Biochemist: An arginine stands out among the acidic side chains on the helix at the heart of this site. The target is a helix-turn-helix domain protein from Spirochaetota: MNRIVHEQSRLKILVHLSAAEAVSFPELKEALGMTAGNLSIQLKTLEENGYIESEKSFVDNKPRTNLRITEAGRDALVEYLEEMEALLASLKKGNGGRS

The starting binder is an antibody Fv: VH: EVQLVQSGAEVKKPGASVKVSCKASGYTSTFYKIYWVRQAPGQGLEWIGEIIVVSGRTNFNEKFKSRATLTVDTSTSTAYLELSSLRSEDTAVYYCARGAYFAYWGQGTLVTVSS VL: DIQMTQSPSSLSASVGDRVTITCKASQNVYKHVAWFQQKPGKAPKGLIYSASKLQSGVPSRFSGSGSGTDFTLTISSLQPEDFATYYCQQYLSSPRTFGQGTKVEIK

Backbone model:
């Protein structure tokens, strides 16, 4: 189990970014209900693993830094979900076939 | 254990197309990727592309993007690579791979392109 | 594209020797490197992923290390069945790229 992806806040960040185009820090903070400090720490951890990156854009001719999931981040999320699916299958087998 | 069984060897003329199949045994997860890699005789490994089964999302090596098509038939657990406009330099063993970071590989399919 | 350069291209060693193969990425790939073993006439087999994590069923004499641009595969005590060609591969981004291979021959 990938510990970087498995952590609740980082998992939520990756899932959100996988479903959206680039998202600004304030938008992500609001969407996930996180404090700015905690969000900043989690984003740094993801960036240090190559799972997200910053992207410059312009909104009304003003610079804006957006966050997006990288290809490596998408790969790590897919792998995590495959592992979770296997864990759920094991639980169903142990419970006598609850599908 | 995941096993990948590929279709048999093919001999093609330049300009033709080939479609290689890769059947997965046993497991029907929705969250996995199929990778395609080739190896020319006496050469190293070259990534062609990949497909994420749940979404159909594909990524290609730009070298192949205009000529390669990746598909999956989930009812038969079979992935396909189709390569068109074949040239002699496309002669290679074509592999499918699956699992975390290319953990499981098919046995390979030799495609020979000759006039 | 990210180039992966392996060293050496080939080596000969005796059973029981420690074997070290290196792989250098042309840019930072974090820990997103895998190692494969390929025997003549066979498909490659995964050995290591995430630079240092052992694939299931792989003997513990295989280990990997590194991050960033410099990576190493080590076989701590070479066995007769380890005669093969070894490849590193980066999976940080498309196109996924492999090193050119290192042929390990048993004396």
């Amino acid at each position: 189990m990938n510990r970087i992806v498995h952590e609740q806040s980082r998992l939520k960040i990756l899932v959100h970014l996988s479903a959206a185009e680039a998202v600004s820090f304030p938008e992500l903070k609001e969407a996930l209900g996180m404090t700015a400090g905690n969000l900043s720490i989690q984003l740094k951890t993801l960036e240090e693993n190559g799972y997200i990156e910053s992207e410059k854009s312009f909104v009304d001719n003003k610079p804006r830094t957006n966050l997006r999931i990288t290809e490596a981040g998408r790969d790590a999320l897919v792998e995590y979900l495959e592992e979770m699916e296997a864990l759920l299958a094991s639980l169903k087998k142990g419970n006598g076939g609850r599908s | 254990e995941v096993q990948l069984v590929q279709s048999g060897a093919e001999v093609k003329k330049p300009g033709a197309s080939v479609k290689v199949s890769c059947k997965a045994s046993g497991y029907t997860s929705t969250f996995y990727k199929i990778y395609w890699v080739r190896q020319a005789p006496g050469q190293g490994l070259e990534w062609i592309g990949e497909i994420i089964v749940v979404s159909g999302r594909t990524n290609f090596n730009e070298k192949f993007k205009s000529r390669a098509t990746l598909t999956v038939d989930t009812s038969t657990s079979t992935a396909y690579l189709e390569l068109s406009s074949l040239r002699s330099e496309d002669t290679a063993v074509y592999y499918c791979a699956r699992g975390a970071y290319f953990a499981y590989w098919g046995q390979g399919t030799l495609v020979t392109v000759s006039s | 594209d990210i180039q992966m350069t392996q060293s050496p291209s080939s080596l000969s060693a005796s059973v029981g020797d420690r074997v070290t193969i290196t792989c250098k990425a042309s840019q930072n790939v974090y820990k997103h490197v895998a190692w494969f073993q390929q025997k003549p006439g066979k498909a490659p087999k995964g050995l290591i992923y995430s630079a240092s994590k052992l694939q299931s069923g792989v003997p513990s004499r295989f280990s990997g290390s590194g991050s960033g641009t410099d990576f190493t595969l080590t076989i701590s005590s070479l066995q007769p069945e380890d005669f093969a060609t070894y490849y590193c591969q980066q999976y940080l981004s498309s196109p996924r790229t492999f090193g050119q291979g290192t042929k390990v021959e048993i004396k």

Structural biologist: Structures and outcomes here are computed, and no affinity is measured. Numbering runs sequentially along each chain. Binder residues carry HC or LC, for heavy or light chain, and the rest are the target's. Each mutant is built on the running best and compared with it.

Biochemist: LC Arg96, in CDR-L3, forms salt bridges with Glu71 and Asp75. Is LC Arg96Gln a gain, a loss or a wash?

Structural biologist: A large predicted loss, with no reliable pose. Losing the charge pairs may contribute, though one replacement cannot show that charge is required.

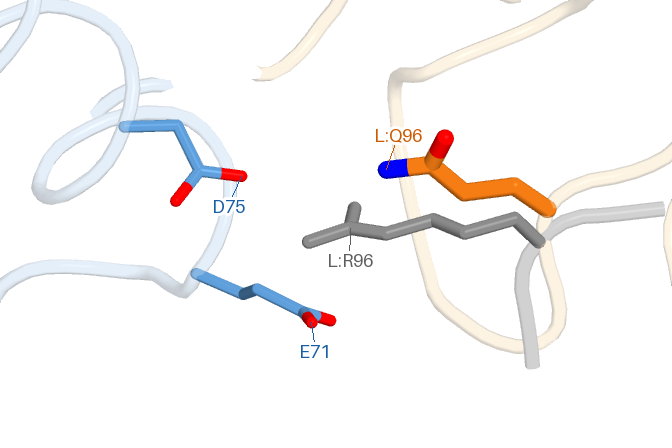
LC Arg96Gln by Glu71 and Asp75, with the old side chain gray, the new orange and target residues blue. The close-ups each come from a single predicted structure, whose polar contacts are dashed; the text goes by what most predictions agree on, which may be fewer bonds.

Biochemist: HC Ala100, in CDR-H3, rests against Glu79. Is HC Ala100Ser an improvement over the running best?

Structural biologist: Yes, a predicted improvement, and it is carried forward. The serine only grazes Asp75 and Glu79. A small hydroxyl may suit these acidic surroundings, but no new bond explains the gain.

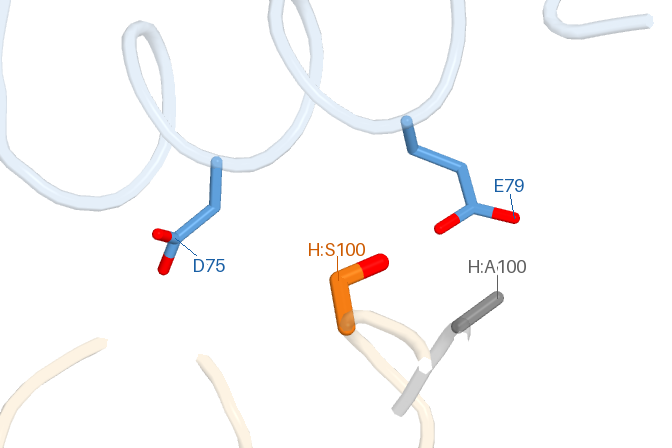
HC Ala100Ser by Asp75 and Glu79.

Biochemist: HC Tyr32, in CDR-H1, lies against Glu82 and shares a backbone hydrogen bond with it. Does HC Tyr32Lys improve binding?

Structural biologist: No, a regression is predicted. Lysine still touches Glu82 but loses the hydrogen bond and forms no salt bridge. The ring probably seats the loop better than a flexible chain does.

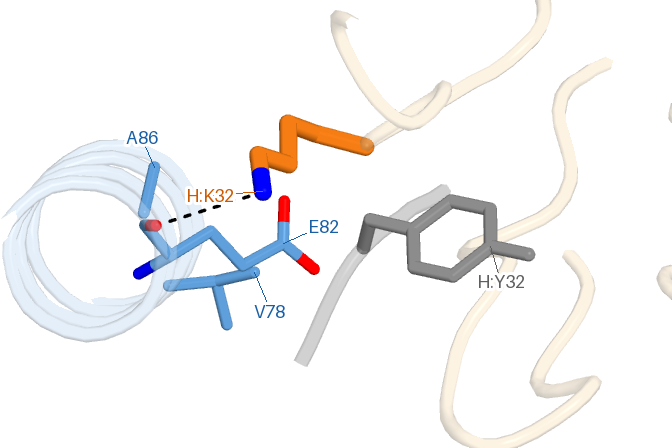
HC Tyr32Lys by Val78, Glu82 and Ala86.

Biochemist: HC Thr28 has no stable contact, HC Arg98 pairs with Glu82, LC Leu92 grazes Glu71 and Ala72, and LC Arg96 has its two salt bridges. What does HC Thr28Glu/HC Arg98Ile/LC Leu92Pro/LC Arg96Ser do?

Structural biologist: It greatly weakens predicted binding, leaving no dependable pose. Removing two arginines and adding a glutamate plausibly suits an acidic surface poorly, but no single replacement can be blamed.

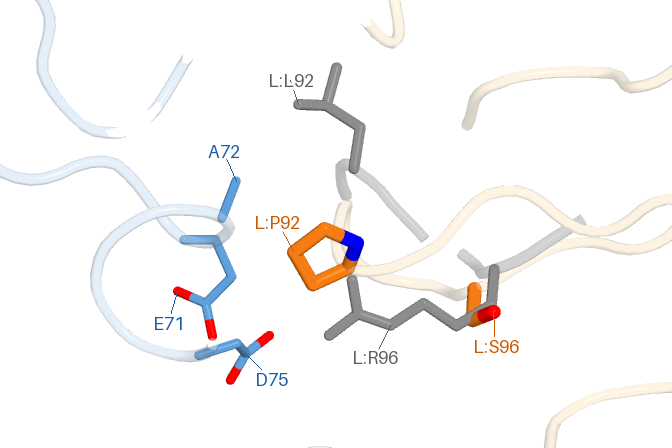
LC Leu92Pro/LC Arg96Ser by Glu71, Ala72 and Asp75.

Biochemist: HC Tyr27 touches Ala86, HC Tyr35 has no lasting contact, HC Ser100 grazes Asp75 and Glu79, and LC Tyr30 covers Glu48, Asn49 and Gly50. Does HC Tyr27Phe/HC Tyr35Gly/HC Ser100His/LC Tyr30Asn strengthen binding?

Structural biologist: No, it is predicted to be far weaker, and the complex is uncertain. Two rings disappear and a small residue grows, so lost packing and crowding are both possible.

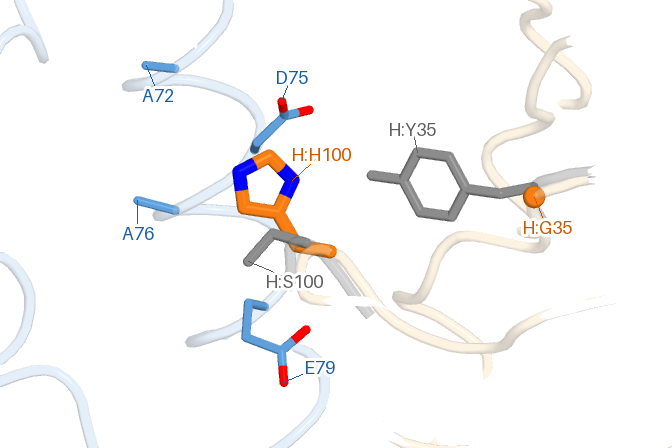
HC Ser100His/HC Tyr35Gly laid onto the earlier pose, by Ala72, Asp75, Ala76 and Glu79.

Biochemist: Would the binder do better or worse with LC Leu92Lys, where leucine just brushes Glu71 and Ala72?

Structural biologist: Worse, the prediction says. Lysine gains a salt bridge to Glu53 and backbone hydrogen bonds with Glu71 and Ala72, while HC Thr30 and HC Phe31 engage Glu85. But LC Ser94 loses its hydrogen bonds to Glu71, which may outweigh those gains.

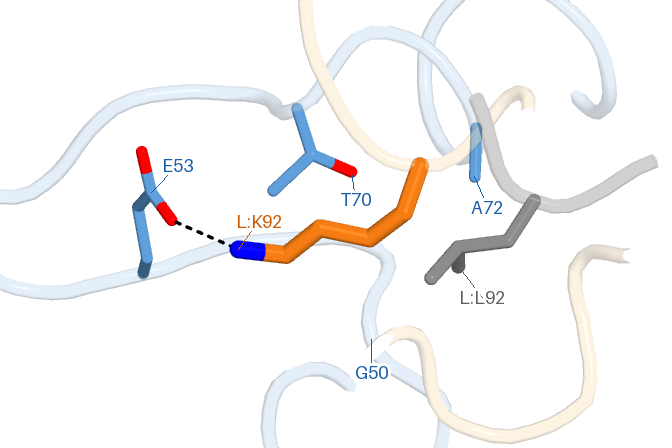
LC Leu92Lys by Gly50, Glu53, Thr70 and Ala72.

Biochemist: HC Thr28 and HC Ser29 lack stable contacts, HC Tyr101 skims Glu79, and LC Ser94 hydrogen-bonds to Glu71. Gain, loss or wash for HC Thr28Tyr/HC Ser29Lys/HC Tyr101Asn/LC Ser94His?

Structural biologist: A large computed loss, without a trustworthy pose. Histidine might fit poorly against Glu71, but the other replacements could matter as much.

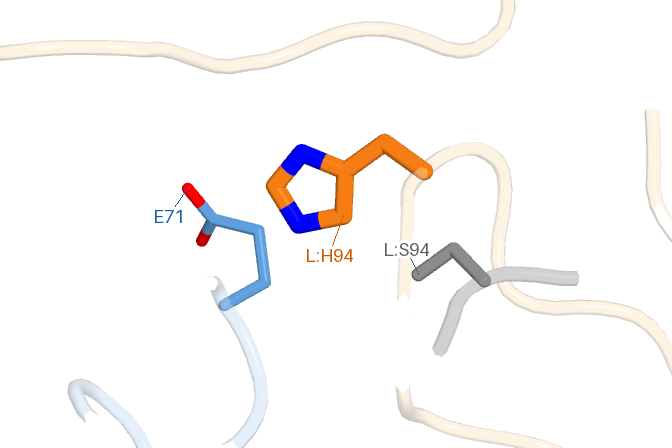
LC Ser94His by Glu71.

Biochemist: Back to LC Arg96 and its salt bridges to Glu71 and Asp75. Does LC Arg96His improve on the running best?

Structural biologist: No, it is predicted to be on par, and arginine stays. Histidine hardly reaches either acid, so those salt bridges appear dispensable. Its ring may fill the space better than glutamine, but the contacts don't explain the difference.

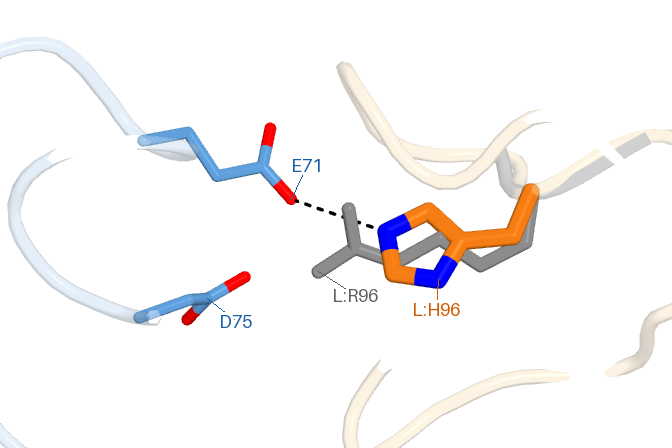
LC Arg96His by Glu71 and Asp75.

Biochemist: HC Tyr27, in CDR-H1, leans on Ala86. Does HC Tyr27Ile represent an improvement?

Structural biologist: No, a predicted regression. Isoleucine keeps no regular contact, although HC Ser29 now touches Glu82 and HC Thr30 gains a backbone hydrogen bond with Glu85. The shorter side chain probably lacks the reach.

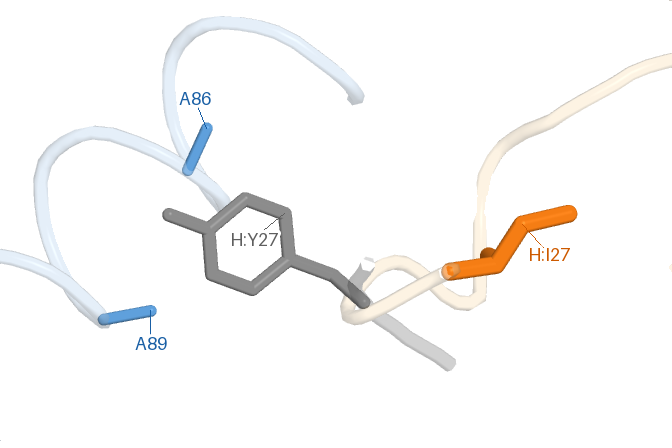
HC Tyr27Ile by Ala86 and Ala89.

Biochemist: HC Arg98, at the base of CDR-H3, forms a salt bridge with Glu82. What does HC Arg98Ser do to binding?

Structural biologist: It sharply weakens it in the model. Serine makes no lasting contact and the binder shifts, suggesting that the long, positive side chain helps position this design.

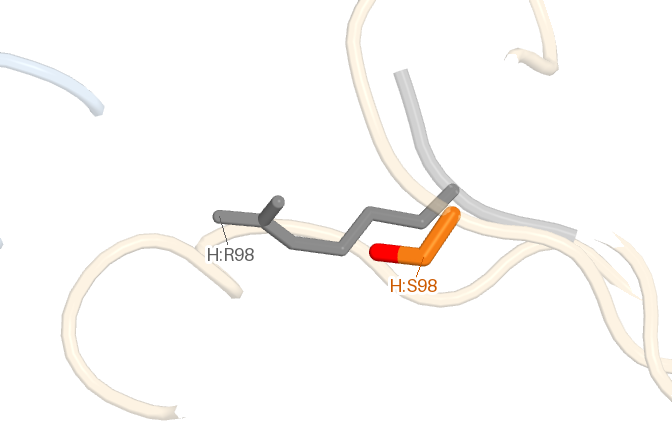
HC Arg98Ser, with the old binder laid onto the new pose and no target residue near enough to draw.

Biochemist: HC Glu50, in CDR-H2, sits near the like charges of Glu71 and Asp75. Does HC Glu50Pro strengthen binding?

Structural biologist: No, it is expected to be much weaker, with no reliable pose. Proline removes the repulsion, but it also restricts the backbone and may distort the strand supporting the loop.

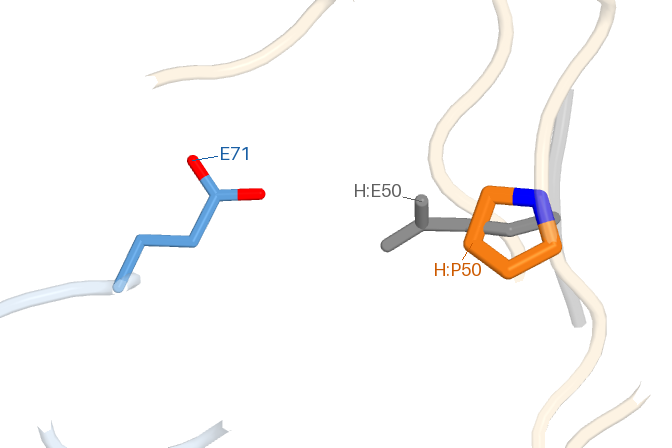
HC Glu50Pro laid onto the earlier pose, by Glu71.

Biochemist: HC Tyr32 holds Glu82, HC Tyr35 has no stable contact, LC Tyr30 covers Glu48 through Gly50, and LC Leu92 grazes Glu71 and Ala72. Better or worse after HC Tyr32Arg/HC Tyr35Arg/LC Tyr30Phe/LC Leu92Tyr?

Structural biologist: Worse, as modelled. HC Arg32 pairs with Glu85 and HC Arg35 with Glu79. LC Phe30 keeps the old packing, LC Tyr92 meets Gly50 and Ala72, and HC Tyr27 reaches Lys93. The backbone hydrogen bond to Glu82 vanishes again, a possible cost that this combination cannot isolate.

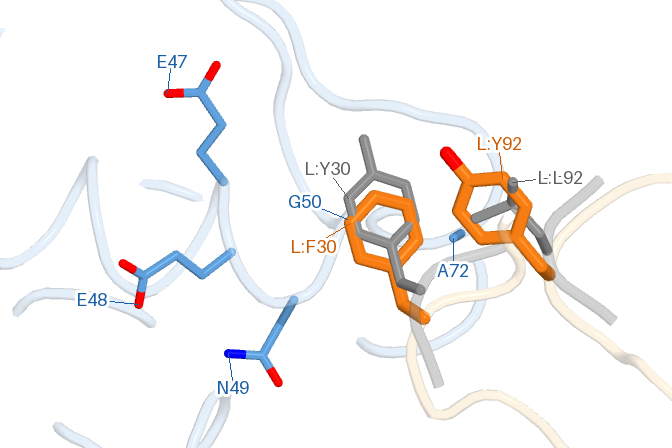
LC Tyr30Phe/LC Leu92Tyr by Glu47, Glu48, Asn49, Gly50 and Ala72.

Biochemist: And HC Tyr32Gln alone, at that packed, hydrogen-bonded contact with Glu82: gain, loss or wash?

Structural biologist: A large predicted loss. Glutamine scarcely touches Glu82. Lysine at least keeps the packing, so the ring's broad surface probably matters here.

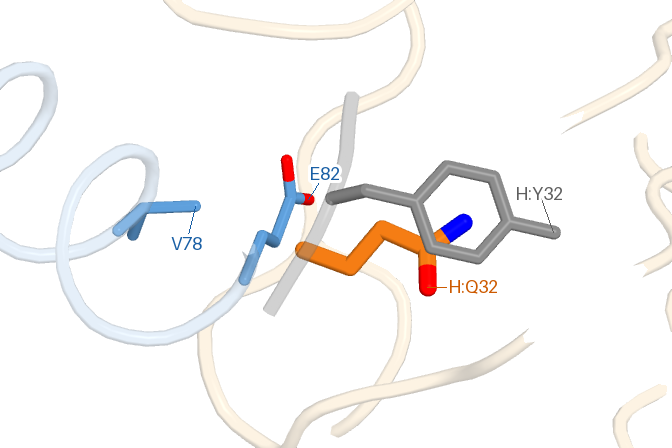
HC Tyr32Gln by Val78 and Glu82.

Biochemist: LC Tyr91, in CDR-L3, only brushes Asp75. Is LC Tyr91Pro an improvement over the running best?

Structural biologist: No, a predicted step backward. Proline has no consistent contact, though LC Leu92 settles against Ala72. The tyrosine may help shape the loop more than it grips the target.

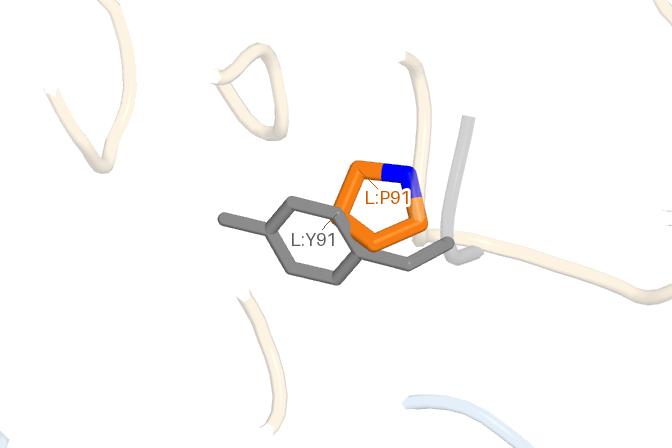
LC Tyr91Pro, with no target residue near enough to draw.

Biochemist: HC Lys33, in CDR-H1, forms a salt bridge with Asp75. Does HC Lys33Glu improve binding?

Structural biologist: Yes, an improvement is predicted, and it joins the running best. Glutamate pairs with Arg74, the arginine amid the acids, and packs against it and Val78. HC Ile52 also meets Arg74, while HC Ser100 touches Glu79 and hydrogen-bonds to Glu82. Together these seem to outweigh the like charges of Glu71 and Asp75 nearby, and the loss of LC Ser94's hydrogen bonds to Glu71.

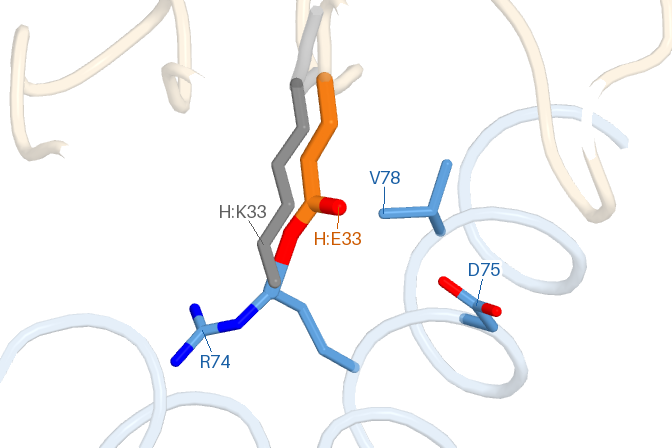
HC Lys33Glu by Arg74, Asp75 and Val78, with the old binder laid onto the new pose.

Biochemist: In CDR-H2, HC Val53 and HC Ser55 lack stable contacts and HC Arg57 touches Ala20. LC Ser93 grazes Glu71. What does HC Val53Thr/HC Ser55Leu/HC Arg57Tyr/LC Ser93Asn do?

Structural biologist: It strengthens predicted binding, and all four are kept. HC Leu55 nestles against Ser18, Arg74, Leu77 and Val78. HC Tyr57 lies on Arg74 and hydrogen-bonds to it and Glu71. LC Asn93 hydrogen-bonds to Glu53 and touches Thr70, while HC Thr53 still has no stable contact.

Covering a largely nonpolar patch and adding hydrogen bonds probably help, but the credit cannot be divided. HC Glu33 loses its salt bridge to Arg74, so that pair seems unnecessary now.

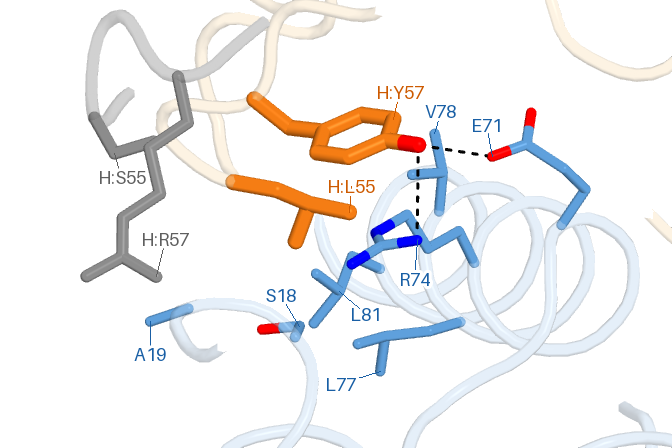
HC Arg57Tyr/HC Ser55Leu by Ser18, Ala19, Glu71, Arg74, Leu77, Val78 and Leu81.

Biochemist: Now HC Tyr27 and HC Ser100 hydrogen-bond to Glu82, HC Thr30 does so to Glu85, and LC Tyr30 still covers Glu48 through Gly50. Does HC Tyr27Asn/HC Thr30Asn/HC Ser100Asp/LC Tyr30Asn strengthen binding?

Structural biologist: No, it is predicted to be far weaker, with no credible pose. Several hydrogen bonds are at risk, two rings go, and aspartate lands among acids. Any of these could contribute.

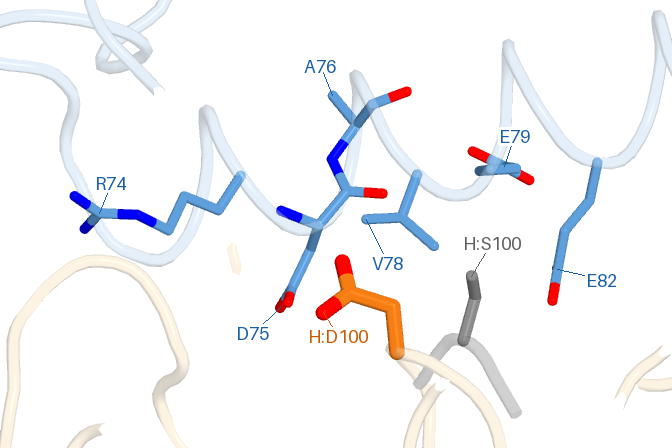
HC Ser100Asp laid onto the earlier pose, by Arg74, Asp75, Ala76, Val78, Glu79 and Glu82.

Biochemist: LC Asn93 hydrogen-bonds to Glu53 and touches Thr70. Better or worse after LC Asn93Tyr?

Structural biologist: Neither, it is expected to be similar, so asparagine stays. Tyrosine keeps both contacts and adds packing on Glu53, suggesting room for either polar side chain.

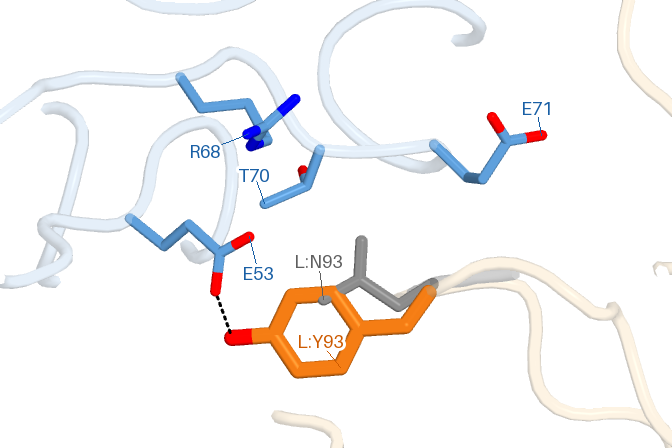
LC Asn93Tyr by Glu53, Arg68, Thr70 and Glu71.

Biochemist: Which design is best overall?

Structural biologist: The one carrying HC Lys33Glu/HC Val53Thr/HC Ser55Leu/HC Arg57Tyr/HC Ala100Ser/LC Ser93Asn. It has a confidently modelled interface and is predicted to bind far better than the start: VH: EVQLVQSGAEVKKPGASVKVSCKASGYTSTFYEIYWVRQAPGQGLEWIGEIITVLGYTNFNEKFKSRATLTVDTSTSTAYLELSSLRSEDTAVYYCARGSYFAYWGQGTLVTVSS VL: DIQMTQSPSSLSASVGDRVTITCKASQNVYKHVAWFQQKPGKAPKGLIYSASKLQSGVPSRFSGSGSGTDFTLTISSLQPEDFATYYCQQYLNSPRTFGQGTKVEIK

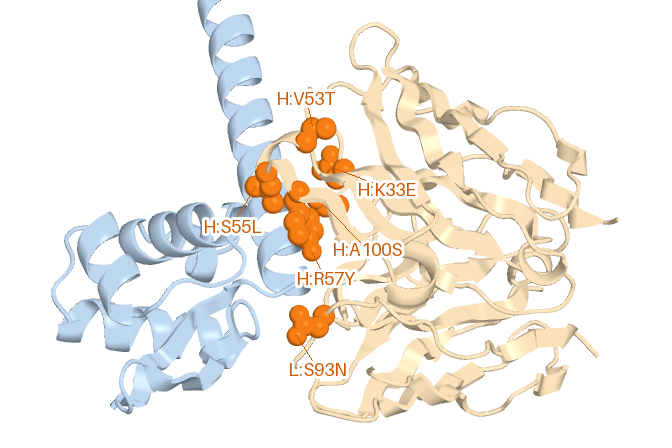
The final complex, target pale blue and binder pale orange, with side chains changed from the start as orange spheres.

Biochemist: So what does this target want from a binder?

Structural biologist: The predictions favor hydrogen-bond donors along the acidic helix: HC Tyr27 and HC Ser100 for Glu82, HC Ser29 and HC Thr30 for Glu85, and HC Tyr101 for Glu79. They favor HC Glu33 over lysine, with HC Leu55 and HC Tyr57 covering the region around Arg74 and Val78. On the light chain, the best model has LC Tyr30 over the Glu48 to Gly50 stretch, a polar residue at LC 93 facing Glu53, and arginine at LC 96, where histidine also serves earlier but glutamine does not.

They favor keeping HC Tyr32 and HC Arg98, which matter in the earlier pose although neither is among the final contacts. They disfavor proline at HC 50 or LC 91, trading away the CDR-H1 tyrosines, and adding positive charge simply because the site is acidic.